User: The target is a bacterial RNase H type-1 domain-containing protein.

Target sequence: MPNKITIYTDGGARGNPGPAAIGVVIYGVGEKPLRQVGEHIGNATNNQAEYQALIRGLKEAESLEAKELTCFLDSELVVRQLTGKYKVKEQELKLLAAEVFKLSNKFLSVEYKHVPREKNKLADKLVNEALDEST

Starting minibinder: NPDLTENERHLLKAGERMFGAFISKDDPDMSPEERARDLAFILEQMLDYARRHGISEESALRIFRRLAREYQ

The predicted pose of the binder on its target:
Amino acid sequence: MPNKITIYTDGGARGNPGPAAIGVVIYGVGEKPLRQVGEHIGNATNNQAEYQALIRGLKEAESLEAKELTCFLDSELVVRQLTGKYKVKEQELKLLAAEVFKLSNKFLSVEYKHVPREKNKLADKLVNEALDEST
Amino acid sequence: NPDLTENERHLLKAGERMFGAFISKDDPDMSPEERARDLAFILEQMLDYARRHGISEESALRIFRRLAREYQ
Repeated sequence: MPNKITIYTDGGARGNPGPAAIGVVIYGVGEKPLRQVGEHIGNATNNQAEYQALIRGLKEAESLEAKELTCFLDSELVVRQLTGKYKVKEQELKLLAAEVFKLSNKFLSVEYKHVPREKNKLADKLVNEALDEST
Repeated sequence: NPDLTENERHLLKAGERMFGAFISKDDPDMSPEERARDLAFILEQMLDYARRHGISEESALRIFRRLAREYQ
């Protein structure tokens, strides 16, 4: 079981709110992902989808029994909210942020970092594939 | 010297993060009513966590009050 993992997440909606999906990619020491998740989450805003992707990533990290997490998110806003640089004002986002804090405290450490979209391609692909599913 | 269990330490850390993310010490635009609602929300989240993890209500309230004094 990996002690240290890297998590890439992305969430997106078609409309704001609109049909939404999440993408989660988890790496250990190698170049091959340990986990890949792409799934619909129903209707949500973009920010809600970003938070829900991270929540799913933290749940996957817990099932892997990881201890130290670095989480890369495509959303600078969410990273700033989780690191105390911006206040969370919206009530639905407060609920999601509270869930993040309750899940993340079981780990020895969790870092949240912003990455540009170009460095988040696999997570973005999983979101788009989930959104593109027509059936 | 409070002797926190592992689960109580987790609750304290979650509470600290919620206070930092939801409550501003120096926000001139935050009304007393808005602050009270955010404090009640945080308390609700902390009590829910405590119930799920075998933390007594008394301990959760003590941790909450400690944090609330820090963010007054």

All structures and rankings here come from computation rather than measurement.

How does the binder substitution Y49E fare?

Expert: It ranks about the same, so the starting design remains the baseline. In helix 2, glutamate rests against target K102 as tyrosine does, while binder D48 loses its salt bridge to that lysine. The added negative charge brings no apparent net benefit.

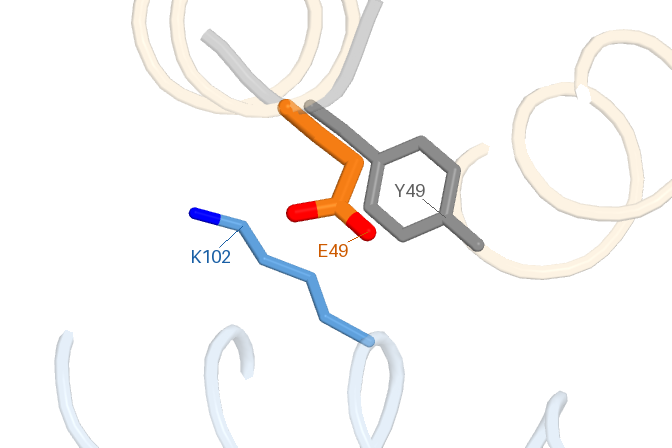
Y49E beside target K102, with the old side chain gray, the new one orange and the target blue. In every panel, a dashed line is a polar contact in that particular model; some don't hold up in repeat predictions, and the text doesn't count them.

User: What about R17D, A21F and F22D together?

Expert: This variant ranks far worse, with no reliable pose. In the baseline's helix 1, R17 and A21 touch target F101, A21 forms a backbone hydrogen bond with target V88, and F22 lies against target V88, K94, A97 and A98. Crowding at 21 or charge on this largely nonpolar patch could be responsible.

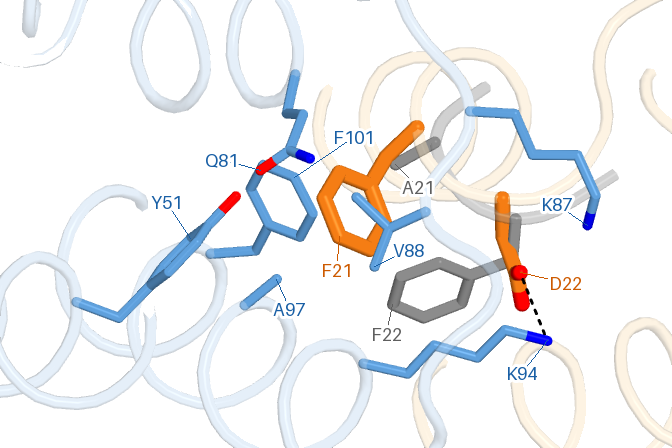
A21F and F22D, with target residues including V88, K94, A97 and F101.

User: And R17V alone?

Expert: It ranks better and becomes the baseline. Valine keeps the contact with target F101 and adds T83. The pose shifts: binder H10 and K13 leave target N105, H10 reaches target L108, binder F22 gains target F101, and binder D27 forms a salt bridge with target K87. The benefit may come from this repositioning as much as from valine's own packing.

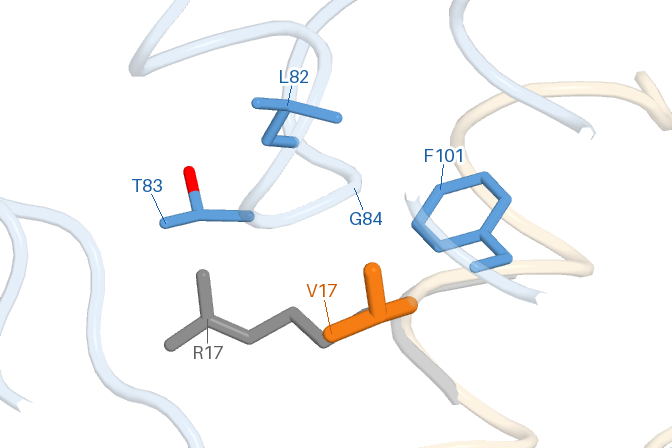
R17V near target T83 and F101, with the old binder laid onto the new pose.

User: What happens with M18Q, Y49W and R52F?

Expert: The ranking is far worse, and the binder cannot be placed with confidence. In the baseline, M18 touches target F101, Y49 hydrogen-bonds to the backbone of target L108, and R52 lies along target N105 and K106. Polarity beside a phenyl ring, or bulkier rings in helix 2, may fit poorly.

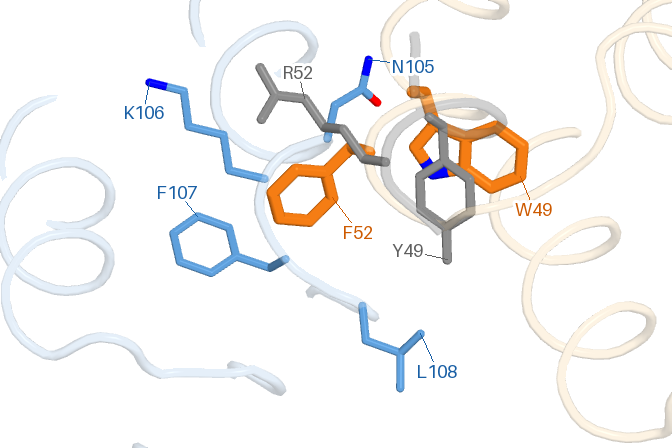
R52F and Y49W laid onto the earlier pose, near target N105, K106 and L108.

User: How about V17N, M30L and D48E?

Expert: This combination ranks better, and all three carry forward into the baseline. N17 contacts target L82 and T83 in place of T83 and F101. Loop residue 30 still only grazes target K87, and E48 gives up aspartate's hydrogen bond to target N105. Binder Y49 gains packing against target L108, and binder H53 against F107 and L108, although binder E34 loses its salt bridge to target K94. The added packing may explain the gain, but no single substitution can be credited.

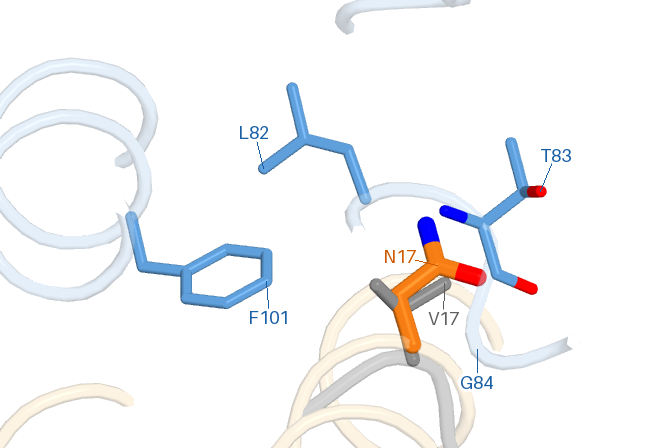
V17N with target L82, T83, G84 and F101.

User: What do N7W, G20P and A21E do?

Expert: They rank far worse, yielding no dependable pose. Binder N7 and G20 only brush the target in the baseline, whereas A21 sits against target V88 and F101. Proline may distort helix 1, and glutamate may be too large and charged for alanine's site.

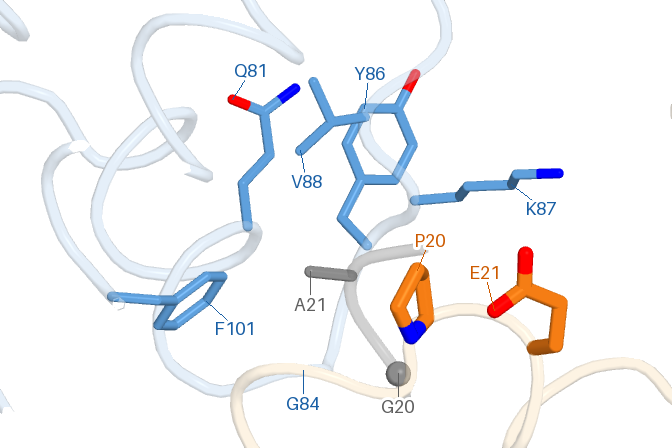
A21E and G20P laid onto the earlier pose, near target K87, V88 and F101.

User: And N7P, D38L and Y49F?

Expert: The ranking hardly moves, so the baseline stays. Position 7 remains peripheral, and F49 keeps tyrosine's packing without its hydrogen bond. L38 loses the salt bridge to target K94, but binder E34 picks it up, possibly compensating.

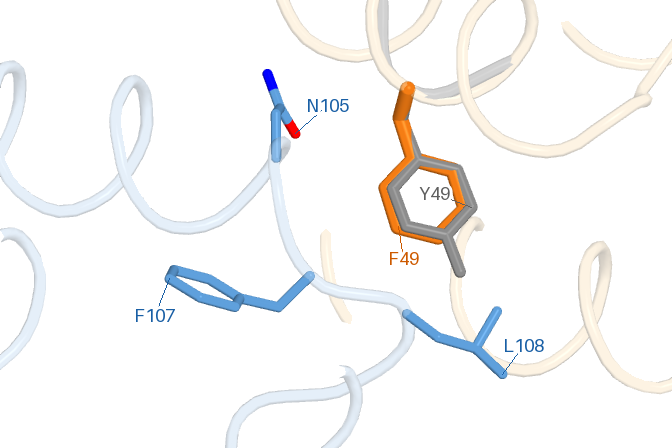
Y49F beside target N105, F107 and L108.

User: What does Y49F do by itself?

Expert: It ranks level with the baseline and is not kept. The ring still rests on target N105 and L108, suggesting that the hydroxyl's bond to the L108 backbone is dispensable.

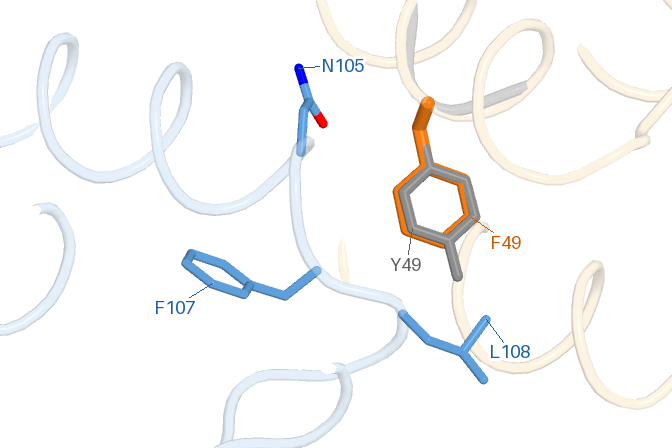
Y49F with target N105, F107 and L108.

User: How does R52H compare?

Expert: About equal, leaving the baseline unchanged. Histidine covers target N105 and K106 as arginine does, and binder E48 settles against N105. A long, positive side chain seems unnecessary here.

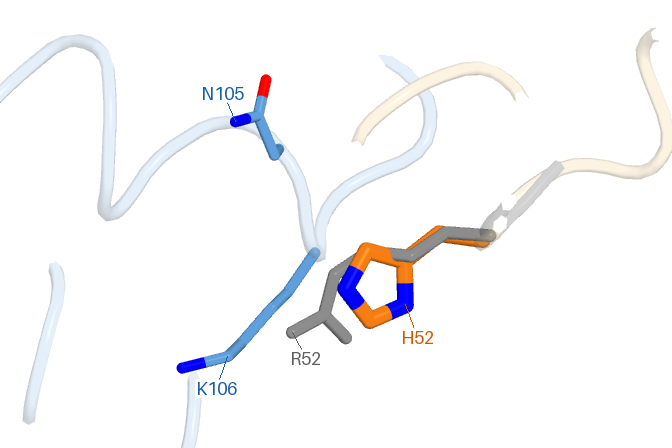
R52H beside target N105 and K106.

User: And S31T?

Expert: The rank is essentially unchanged, and serine stays. Neither side chain at this loop position makes lasting contact with the target.

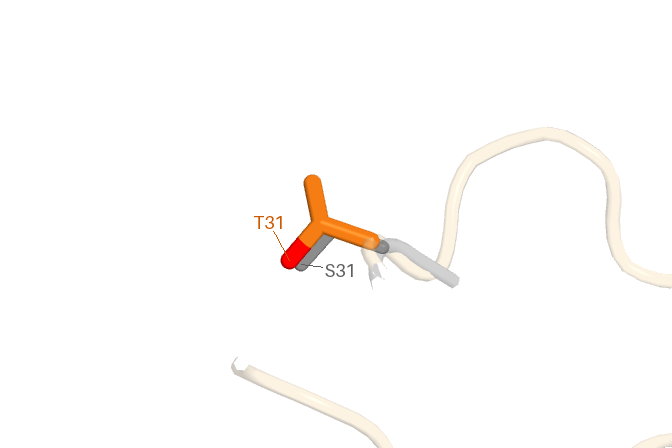
S31T, with no target residue near enough to draw.

User: What about G20R, A21S and Q45H?

Expert: Together they rank far worse. R20 now leans on target G84. S21 keeps the backbone bond to target V88 and adds a hydrogen bond to Q81, but loses F101. H45 trades target K102 for F101 and N105 packing, dropping glutamine's side-chain bond to N105. Binder D27 also loses its salt bridge to target K87. The new contacts apparently cannot offset the losses.

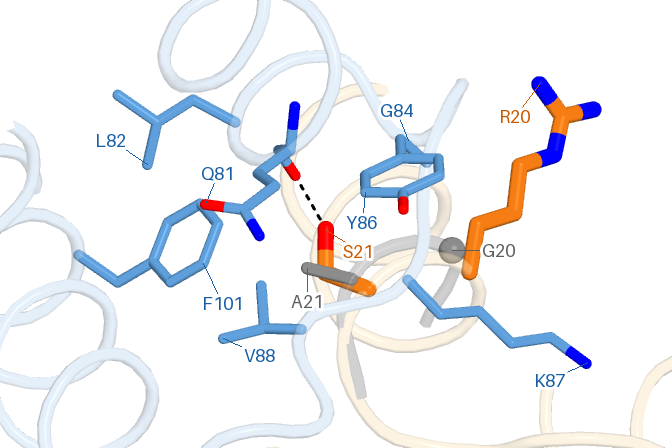
A21S and G20R near target Q81, G84, V88 and F101.

User: Where do M18L, A21P and S24E land?

Expert: They rank far worse, without a trustworthy pose. Baseline M18 and A21 both touch target F101, and loop residue S24 touches target K87. Proline lacks an amide hydrogen and strains helices, so it may upset the backbone pairing with target V88, though its effect is not isolated.

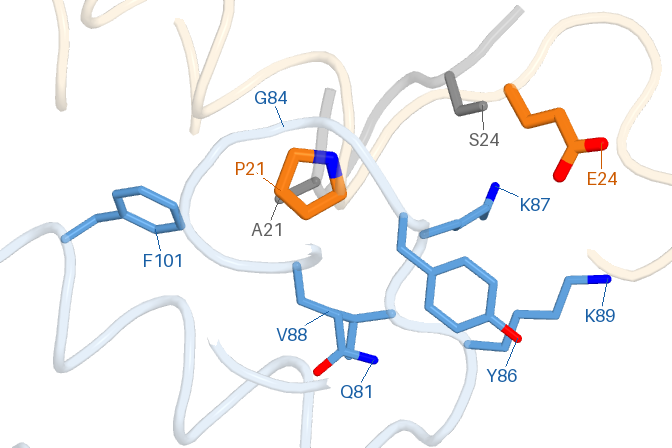
A21P and S24E near target K87, V88, K89 and F101.

User: What follows from F22I, D38P and Q45V?

Expert: A far worse ranking. Binder F22 spans target K94, A97, A98 and F101, whereas isoleucine reaches only F101. In helix 2, P38 loses the salt bridge to target K94, and V45 loses target K102 and the side-chain bond to N105. Reduced coverage and a proline within the helix may both contribute.

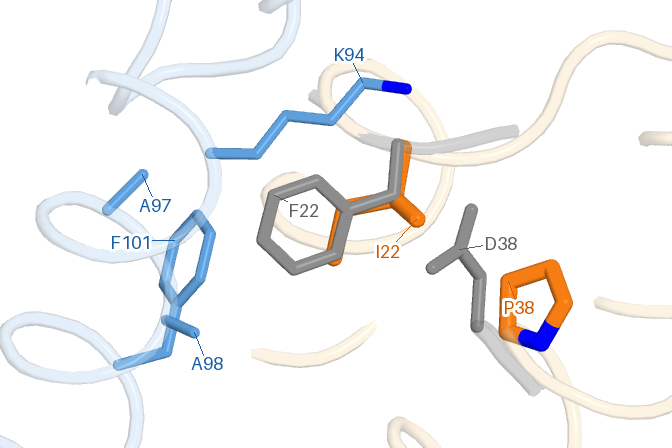
F22I and D38P with target K94, A97, A98 and F101.

User: And Y49F, R52N and S59A?

Expert: This variant roughly ties with the baseline, which stands. F49 again keeps its packing without the hydrogen bond. N52 replaces arginine's packing with hydrogen bonds to target N105, while binder Q45 loses its backbone bond there. Position 59, in helix 3, has no stable target contact either way.

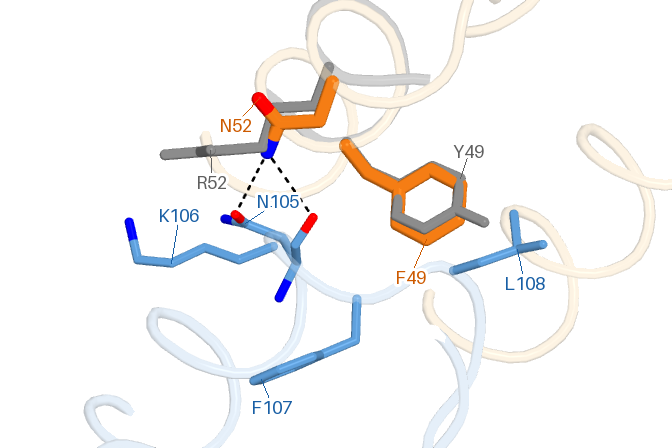
Y49F and R52N beside target N105, K106, F107 and L108.

User: How do N17R, D26G and S59A fare?

Expert: They rank about the same and are not adopted. R17 retains target L82 and T83, adding a hydrogen bond to the V110 backbone and a salt bridge to E111. Binder K13 also pairs with E111, while binder H53 loses target L108. Positions 26 and 59 stay off the interface. The contacts do not explain the lack of gain, but arginine at 17 appears tolerable in this pose.

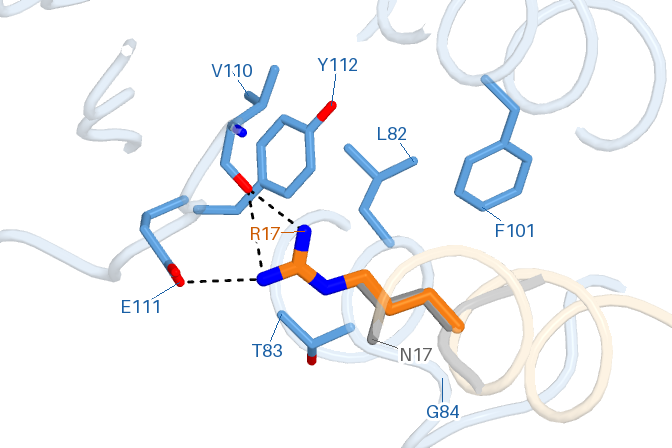
N17R with target L82, T83, V110 and E111.

User: What about H10S, G20H and S24Y?

Expert: That set ranks far worse. In helix 1, S10 gives up histidine's packing against target L108 and S109 for a backbone bond to N105. H20 gains a backbone bond to target K87, which Y24 touches as serine does. The pose shifts, taking binder N17 off target L82 and T83, and binder M18 off target F101. Less bulk at 10, or more at 20 and 24, might drive that movement.

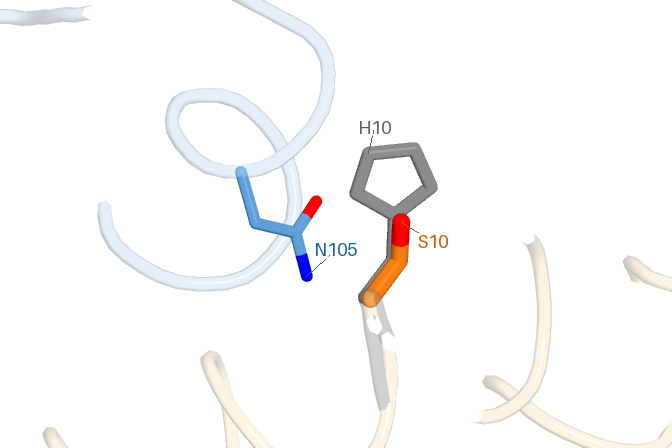
H10S near target N105, with the old binder laid onto the new pose.

User: And A21T, D27Y and Y49I?

Expert: These rank far worse. In a shifted pose, T21 keeps target F101 but bonds to the Q81 and L82 backbones instead of V88. Y27 exchanges the salt bridge to target K87 for packing and hydrogen bonds along that loop. I49 leaves target N105 and L108 for K102. Losing the backbone pairing and ring packing plausibly outweighs the additions.

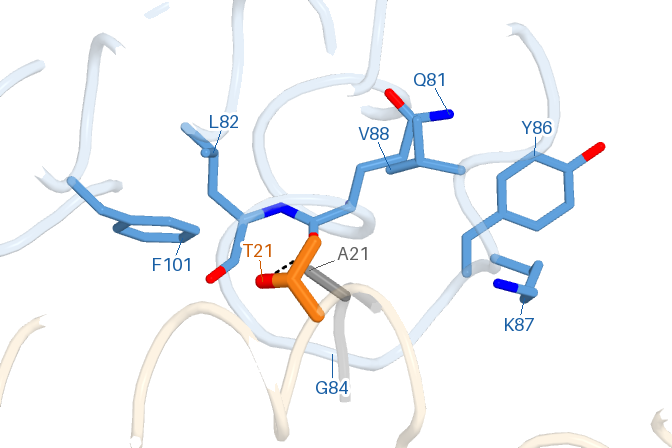
A21T near target Q81, L82, V88 and F101.

User: How does S24P do?

Expert: It makes little difference to the rank, so the baseline holds. Proline touches target K87 as serine does, and binder F41 gains target K102. This loop seems to accommodate proline's rigidity.

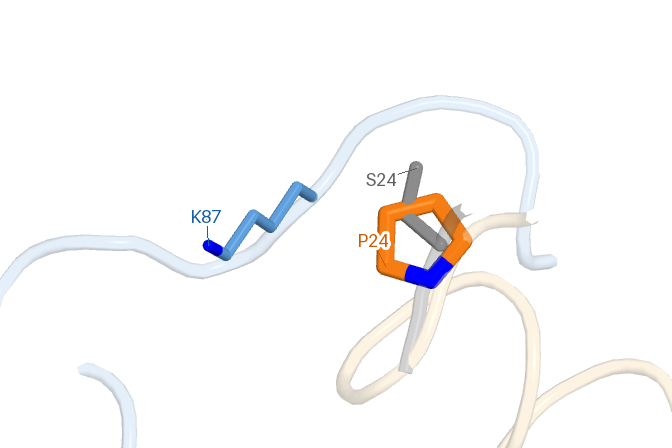
S24P beside target K87.

User: Which design is best overall, and what does this target want?

Expert: The best carries R17N, M30L and D48E relative to the start, reaching N17 by way of valine. It ranks far better than the starting design, with a confidently predicted interface.

Final sequence: NPDLTENERHLLKAGENMFGAFISKDDPDLSPEERARDLAFILEQMLEYARRHGISEESALRIFRRLAREYQ

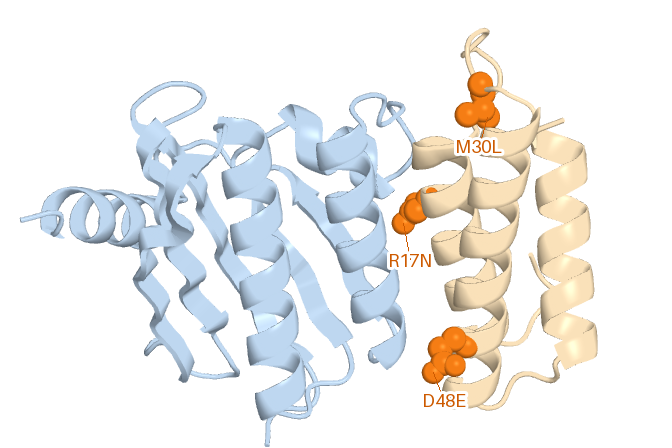
The final complex, with the target pale blue, the binder pale orange and side chains differing from the start as orange spheres.

The predictions favor a nonpolar center around target F101, built from binder M18, A21, F22 and F41. Position 21 appears to need a small side chain, with its backbone paired to target V88, and position 22 a broad aromatic ring. Every variant changing either ranks far worse, though always with other substitutions present.

Around target N105 to S109, the favored arrangement has binder H10 and H53, a hydrogen-bonding Q45, and tyrosine or phenylalanine at 49. Position 52 accepts arginine, histidine or asparagine, while asparagine or arginine at 17 suits target L82 and T83. Acidic binder residues meet the target's lysines: D27 for K87, and D38 or perhaps E34 for K94.

The predictions argue against bulk or polarity at 21, replacing G20, and prolines within the contacting stretches of helix, although these warnings all rest on combined substitutions. They favor preserving the central packing over trading it for extra hydrogen bonds.